The surface this antibody Fv covers lies on the double-stranded RNA-binding (DRBM) domain of Aquifex aeolicus ribonuclease 3. It is mostly β-strand, mixing exposed hydrophobic side chains with charged ones, and extends to the end of the C-terminal helix.

Target: DYKTILQEITQKRWKERPEYRLISVEGPHHKKKFIVEAKIKEYRTLGEGKSKKEAEQRAAEELIKLLEE

Starting design: VH: QVQLQQSGPRLVRPSQTLSLTCAISGDSVTTNLILWSWIRQSPSRGLEWLGRTYLGVEWFNDYAVSVKSRITVNPDTSRNQFTLQLNSVTPEDTALYYCARGTPTANTLQAVMFDYWGQGTLVTVSS VL: QSALTQPASVSGSPGQSITISCTGTSSNVGPGNFVNWYQQHPDKAPKVLLYEVSKRPSGVSSRFSGSKSGNTASLTISGLQAEDQADYHCSSGADSPGPVFGGGTKLTVL

Computed backbone of the complex, before any changes:
Amino acid sequence: DYKTILQEITQKRWKERPEYRLISVEGPHHKKKFIVEAKIKEYRTLGEGKSKKEAEQRAAEELIKLLEE
Amino acid sequence: QVQLQQSGPRLVRPSQTLSLTCAISGDSVTTNLILWSWIRQSPSRGLEWLGRTYLGVEWFNDYAVSVKSRITVNPDTSRNQFTLQLNSVTPEDTALYYCARGTPTANTLQAVMFDYWGQGTLVTVSS
Amino acid sequence: QSALTQPASVSGSPGQSITISCTGTSSNVGPGNFVNWYQQHPDKAPKVLLYEVSKRPSGVSSRFSGSKSGNTASLTISGLQAEDQADYHCSSGADSPGPVFGGGTKLTVL
């Protein structure tokens, strides 16, 4: 679970938890695409998925990559 | 072809509000996740991003920390334009102001490509 | 606030190659981050030259190329021409709500 992993990283580094924000929902009703932003400090990444939860996981995954590079 | 046409006064008195308008043709201010932005340029500070408005699930704004308490950027969907209001100006706000169309890149709203710019408006803040 | 550092000026002769650097930090230029470049002739608005480090928009000459190593992005102009004389600005994401720009580099073609 990328959201859990990210929270462990951010708690260890800054004693803060990441925030998630729904940015966009596109496409027809049964093929919706969700775009979510994950944010910690000044780092912000986007993730997309077919549900808000999936988009959040993808955004968290991208933010983990950004923090570990 | 996307074009951005600026309008607004060139002289503003200290403590007043600087107001500029950017009219859009060839695109819509409501295009999903297009970052309609204001950027200014001066000899002492170079290019400086000020803020933006963009539509997703709702209208969003982001503002530079340096001007956050004084700035508002608003869309005007009926006229297909967006505006800058900068309150309580001082001579340090004298600059060449640009509107610009920004496109997010690399899956982030921080990596922005500004592919279309307005013509620029030199705004002088002076008594 | 982090600034992106560019040399104030560079020069070259027609036909030569020159490189303009843009140095930041791991959080704005380093691995995983992207840098854009803008060309600005006198009295004109900036024009995007490169995005995502090295991608060229339609209409931009292949003489312009970009790269990044460590915390430094580079713009290279090959086959230098008189009309390349302009200001060049890098930009990147940063520790602010939106993009930041470098201080700019004036290129003189001798």

Numbering runs sequentially along each chain, without an antibody scheme. The structures and all effects on binding are a prediction model's presumably sensible guesses, and none has been measured.

At the start, heavy-chain CDR-H1 and CDR-H2 cover the target strand from R21 to E26, while CDR-H3 hydrogen-bonds to the backbone of target E42, R44 and L46. The light chain reaches target Y43 and R44. Each step is made on, and compared with, the best design so far, which I call the baseline.

Step 1 is heavy-chain V57M in CDR-H2, and predicted affinity is essentially unchanged. Valine lies against target L22, I23 and S24, with a main-chain hydrogen bond to I23. Methionine keeps all this and also reaches target V25, but the extra reach brings no evident benefit, so valine stays.

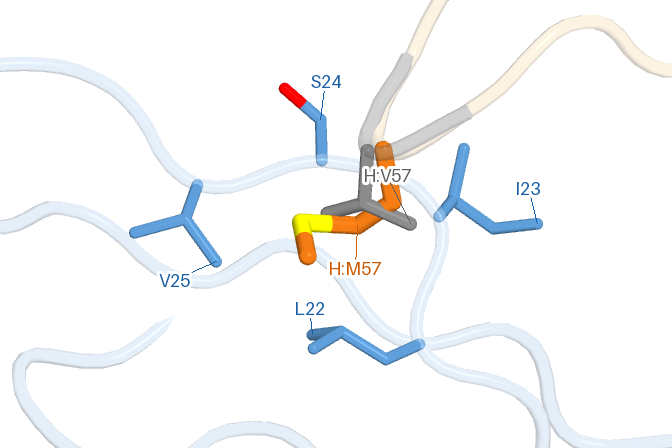
Heavy-chain V57M beside target L22, I23, S24 and V25, with the old side chain gray, the new one orange and target residues blue. In every panel, a dashed line is a polar contact in that particular model; the text goes by what most predictions agree on, which may be fewer bonds.

Step 2 combines heavy-chain L33Y and V57L with light-chain G32W, for a large predicted loss. In the baseline, both heavy-chain residues rest on target I23 and S24, and the CDR-L1 glycine grazes target L66. The variant cannot be placed reliably, so its contacts are unknown. Every replacement adds bulk, which makes crowding plausible, but none can be singled out.

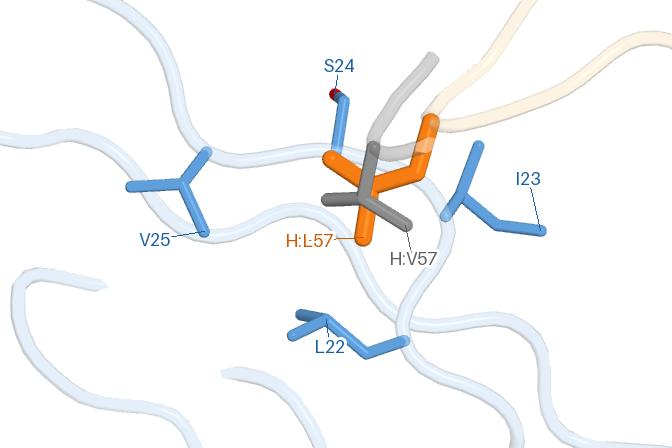
Heavy-chain V57L with target L22, I23, S24 and V25.

Step 3 makes heavy-chain Y54W and G56L plus light-chain N33A, and predicted affinity falls sharply. The original residues only skim the target: the tyrosine at R21 and R44, the glycine at I23, the asparagine at L66. No trustworthy pose emerges afterwards. Such light contacts hardly explain the loss, so a change in loop shape, perhaps in CDR-H2, may be involved.

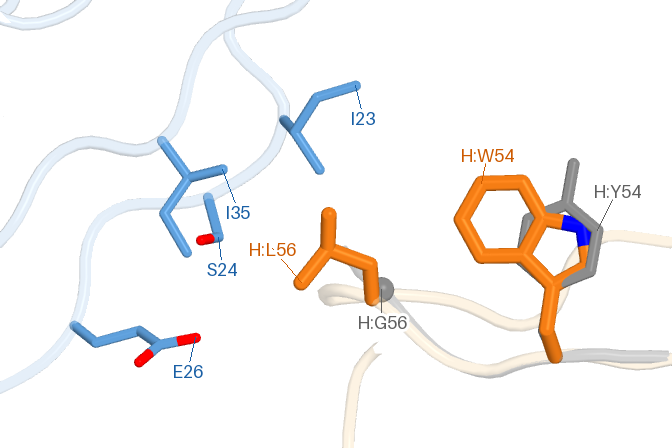
Heavy-chain G56L and Y54W near target I23, S24, E26 and I35, with the old binder overlaid on the new pose.

Step 4, heavy-chain Q110H with light-chain D95A, is probably a poorer predicted binder and is not kept. The CDR-H3 glutamine hydrogen-bonds to the backbone of target E42 and R44. In a shifted pose, histidine instead bonds to the backbone of target L46 and lies against L46 and E62. The alanine loses aspartate's faint contact with target E42, and heavy-chain N32 loses its bond to target S24. Other contacts form as well, leaving the cause unclear.

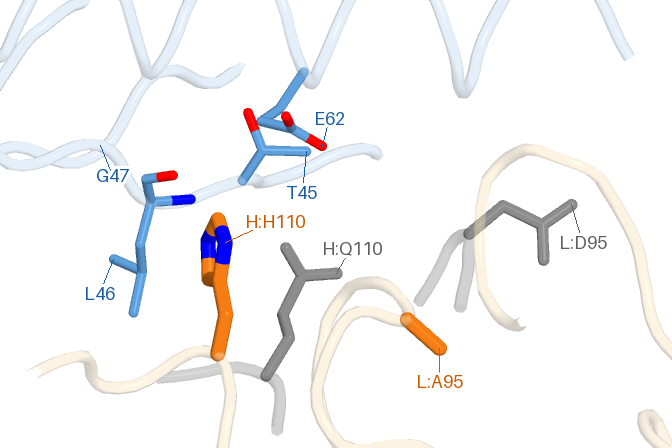
Heavy-chain Q110H and light-chain D95A with target T45, L46, G47 and E62, the old binder overlaid on the new pose.

Step 5 pairs heavy-chain T108Y and Q110D, and predicted affinity holds about level. Both CDR-H3 positions give up hydrogen bonds to the target backbone around R44 and settle against target L46. As the pose moves, heavy-chain N61 gains a backbone hydrogen bond with target R44, so new contacts may offset the lost ones. The baseline stays.

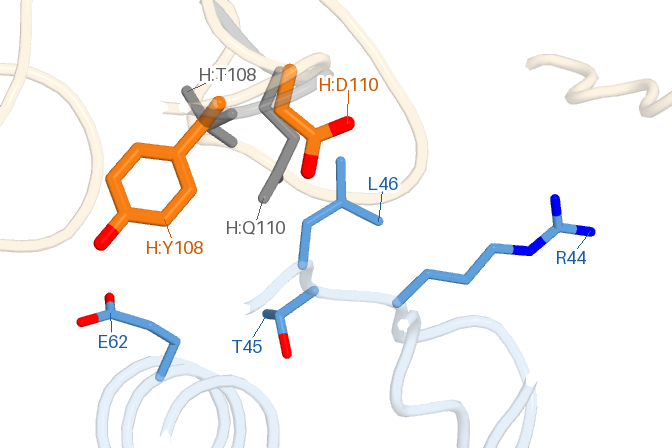
Heavy-chain Q110D and T108Y with target R44, T45, L46 and E62, the old binder overlaid on the new pose.

Step 6, heavy-chain G56Y and N107F, is a much poorer predicted binder. Beforehand, the glycine brushes target I23 and the asparagine pairs backbone to backbone with target L46. Afterwards the placement is too uncertain to read. Aromatic rings may not fit where these loops approach the strands, though either replacement could be responsible.

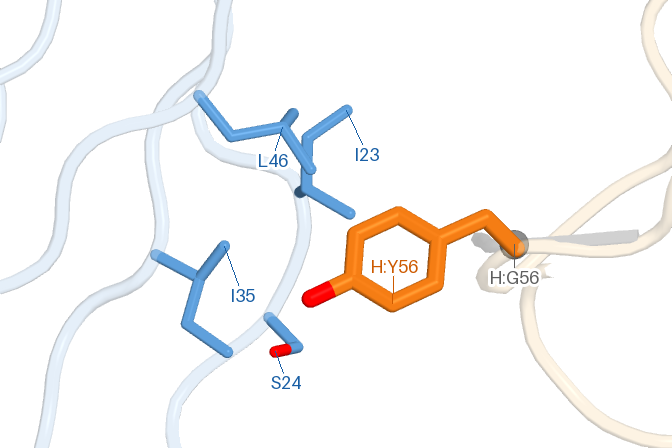
Heavy-chain G56Y with target I23, S24, I35 and L46, the old binder overlaid on the new pose.

Step 7 tries heavy-chain Q110M and light-chain A94S, with no real change in predicted affinity or to the baseline. Methionine still leans on target R44 but loses glutamine's hydrogen bonds, while serine only grazes target E42, Y43 and L66. Those bonds look dispensable, or are offset by new packing of heavy-chain L33 on target I35 and heavy-chain N107 on target E62.

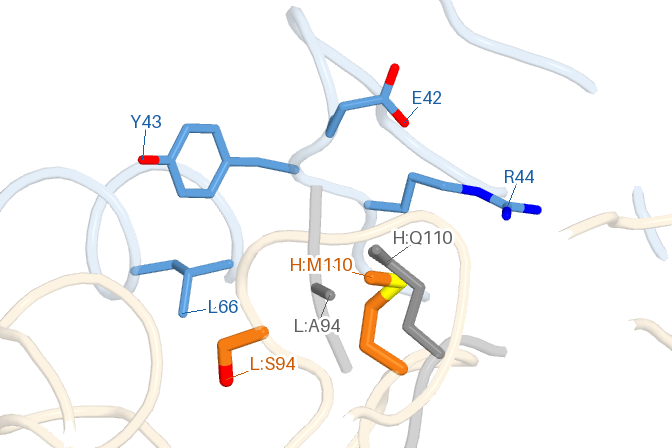
Heavy-chain Q110M and light-chain A94S with target E42, Y43, R44 and L66.

Step 8 combines heavy-chain N107G with light-chain P31R and D95K, for a predicted gain. Glycine keeps the main-chain bond to target L46, which needs no side chain. In CDR-L1, proline hardly reaches target E69, whereas arginine lies along target Y43 and L66. In CDR-L3, lysine rests against target E42, putting a positive charge where a negative one sat near that glutamate. Longer reach and better charge matching plausibly outweigh the lost salt bridge between heavy-chain D62 and target R44. All three replacements enter the baseline, their separate contributions unknown.

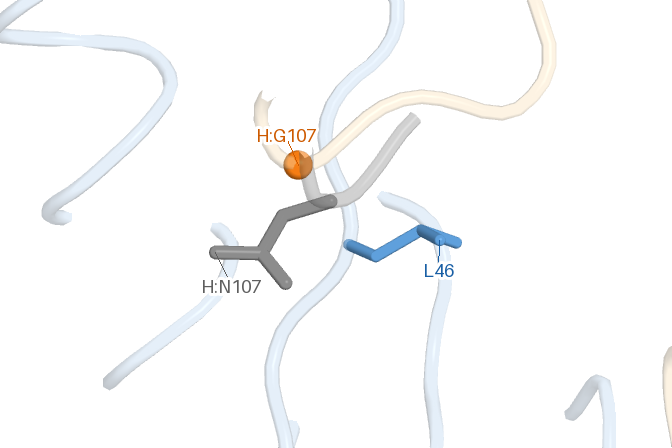
Heavy-chain N107G with target L46.

Step 9 makes heavy-chain Y54F and A106G, and predicted affinity rises. The ring, now without its hydroxyl, trades a glancing contact with target R21 for one with the hydrophobic I23. Neither alanine nor glycine steadily touches the target. Elsewhere, heavy-chain P104 comes to rest on target L46, while heavy-chain L33 leaves target I23 and S24. Glycine may let CDR-H3 settle differently, but the contacts offer no clear explanation. Both replacements are carried forward.

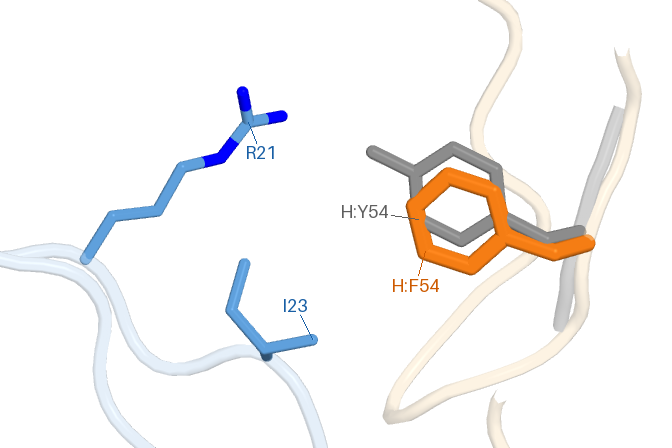
Heavy-chain Y54F with target R21 and I23.

Step 10, heavy-chain L109N with light-chain R31M and K95R, brings a large predicted loss. Leucine sits against target L46, whereas the polar asparagine only skims L46 and I35. The pose shifts: methionine moves off target Y43 and L66 to E69, the new arginine meets target L46 instead of E42, and heavy-chain P104 loses L46. Heavy-chain D62 gains salt bridges to target R21 and R44, apparently too little compensation. Poorer hydrophobic cover of target L46 is one likely contributor.

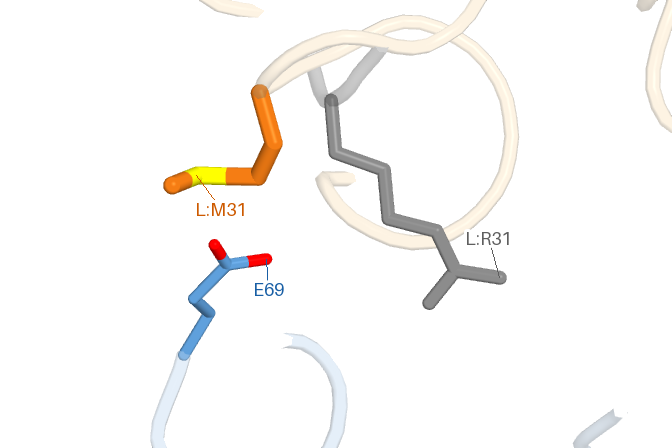
Light-chain R31M with target E69, the old binder overlaid on the new pose.

Step 11 changes CDR-H2 through heavy-chain G56L, V57T and F60Q, and predicted affinity falls steeply. In the baseline, the valine and phenylalanine both cover target I23, with the glycine just touching I23 and S24. The variant has no dependable pose. More polar side chains would suit that isoleucine poorly, and losing the glycine could also matter.

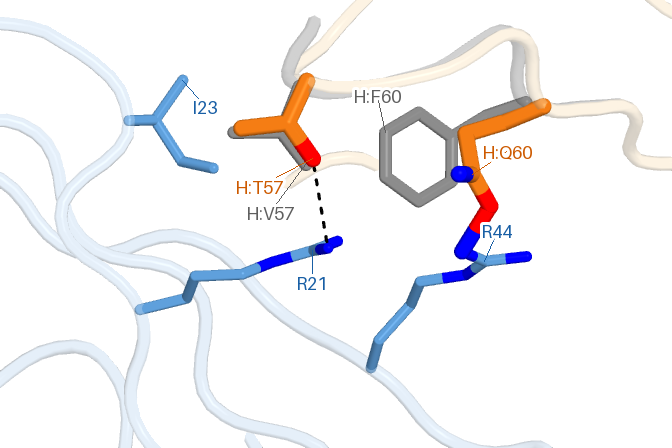
Heavy-chain V57T and F60Q with target R21, I23 and R44, the old binder overlaid on the new pose.

Step 12, light-chain R31K alone, is a better predicted binder and becomes the baseline. Lysine keeps arginine's packing against target Y43 and L66 and adds hydrogen bonds to the backbone of target L66 and E69. Backbone carbonyls are exposed where a helix ends, and lysine's amine seems better placed to meet them than arginine's larger head group.

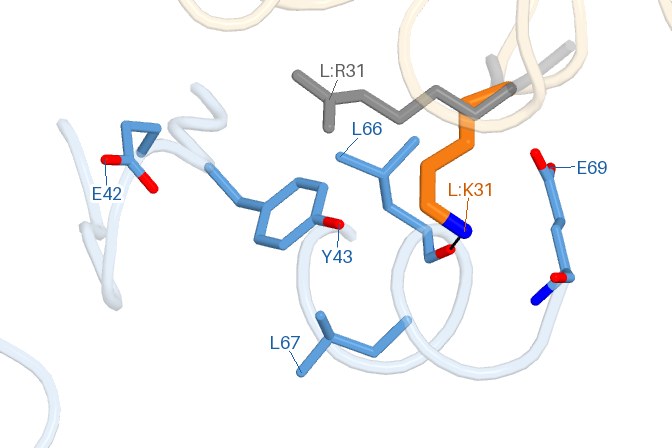
Light-chain R31K with target E42, Y43, L66, L67 and E69.

Step 13 combines heavy-chain G56N and T108F with light-chain G32K, giving a far poorer predicted binder. In the baseline, the heavy-chain glycine brushes target I23 and S24, the threonine bonds to the backbone of target R44, and the light-chain glycine makes a backbone hydrogen bond with target E69. The new arrangement is unreliable. Since step 5 tolerates an aromatic at heavy-chain position 108, the glycines are the likelier suspects.

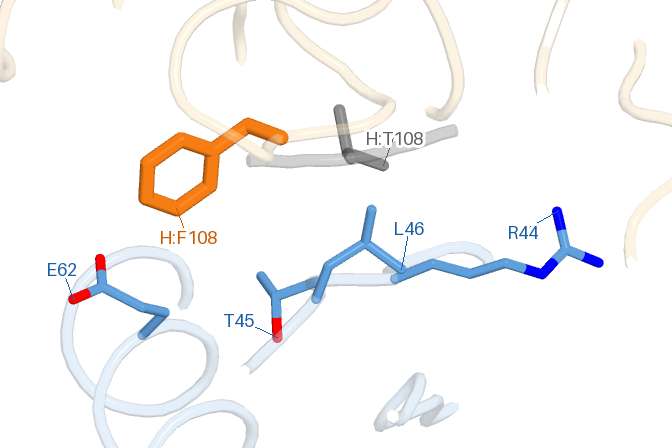
Heavy-chain T108F with target R44, T45, L46 and E62.

Step 14 pairs heavy-chain Q110F with light-chain K95Y, and the predicted loss is large. Phenylalanine lies against target E42, Y43 and R44 but cannot make glutamine's hydrogen bonds, and tyrosine loses lysine's hold on target E42. Heavy-chain T108 also loses its bond to target R44, and light-chain K31 lets go of target L66. Because steps 5 and 7 shed glutamine's bonds without a predicted loss, this wider disruption or the missing lysine seems the better explanation.

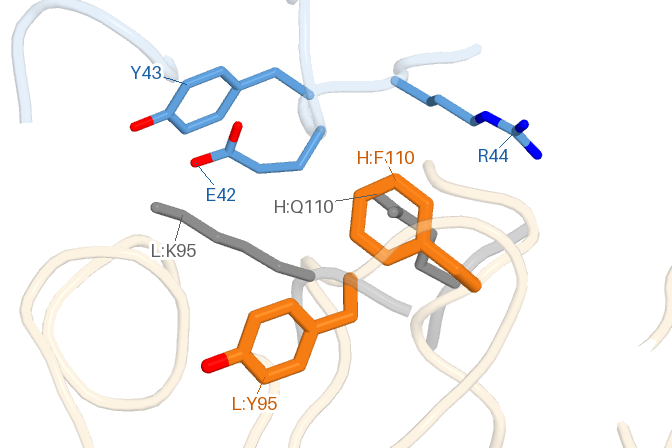
Heavy-chain Q110F and light-chain K95Y with target E42, Y43 and R44.

The best design overall comes from step 12 and is a far better predicted binder than the start. It carries heavy-chain Y54F, A106G and N107G, and light-chain P31K and D95K.

Final design: VH: QVQLQQSGPRLVRPSQTLSLTCAISGDSVTTNLILWSWIRQSPSRGLEWLGRTFLGVEWFNDYAVSVKSRITVNPDTSRNQFTLQLNSVTPEDTALYYCARGTPTGGTLQAVMFDYWGQGTLVTVSS VL: QSALTQPASVSGSPGQSITISCTGTSSNVGKGNFVNWYQQHPDKAPKVLLYEVSKRPSGVSSRFSGSKSGNTASLTISGLQAEDQADYHCSSGAKSPGPVFGGGTKLTVL

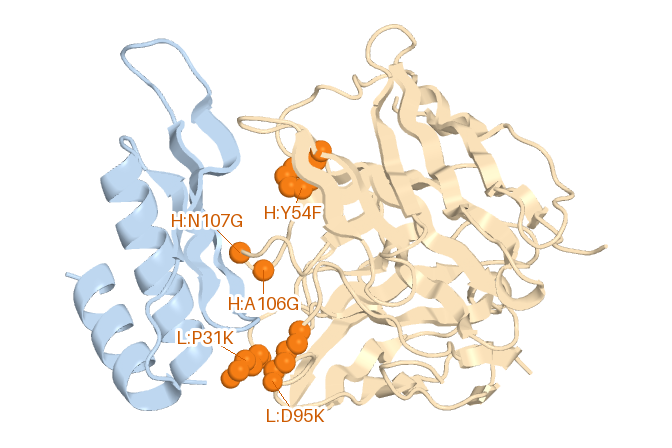
The whole final complex, with the target pale blue, the binder pale orange and side chains that differ from the start as orange spheres.

Against this target, the predictions favor hydrophobic cover on the strands: heavy-chain V57 (or methionine) and F60 over target I23, and heavy-chain P104 and L109 over target L46. Heavy-chain G107, T108 and Q110 hydrogen-bond to the target backbone, although the last two tolerate some replacements, and heavy-chain N32 bonds to target E26. On the light chain, the predictions favor lysine at position 31 for the end of the target helix, the only gain traced to a single replacement, and lysine at position 95 beside target E42.

They disfavor polar side chains over target I23 and L46, and larger residues in place of heavy-chain G56 or light-chain G32. Every variant that replaces either glycine shows a large predicted loss, but all these warnings come from combined replacements, so the blame for any one position remains an inference.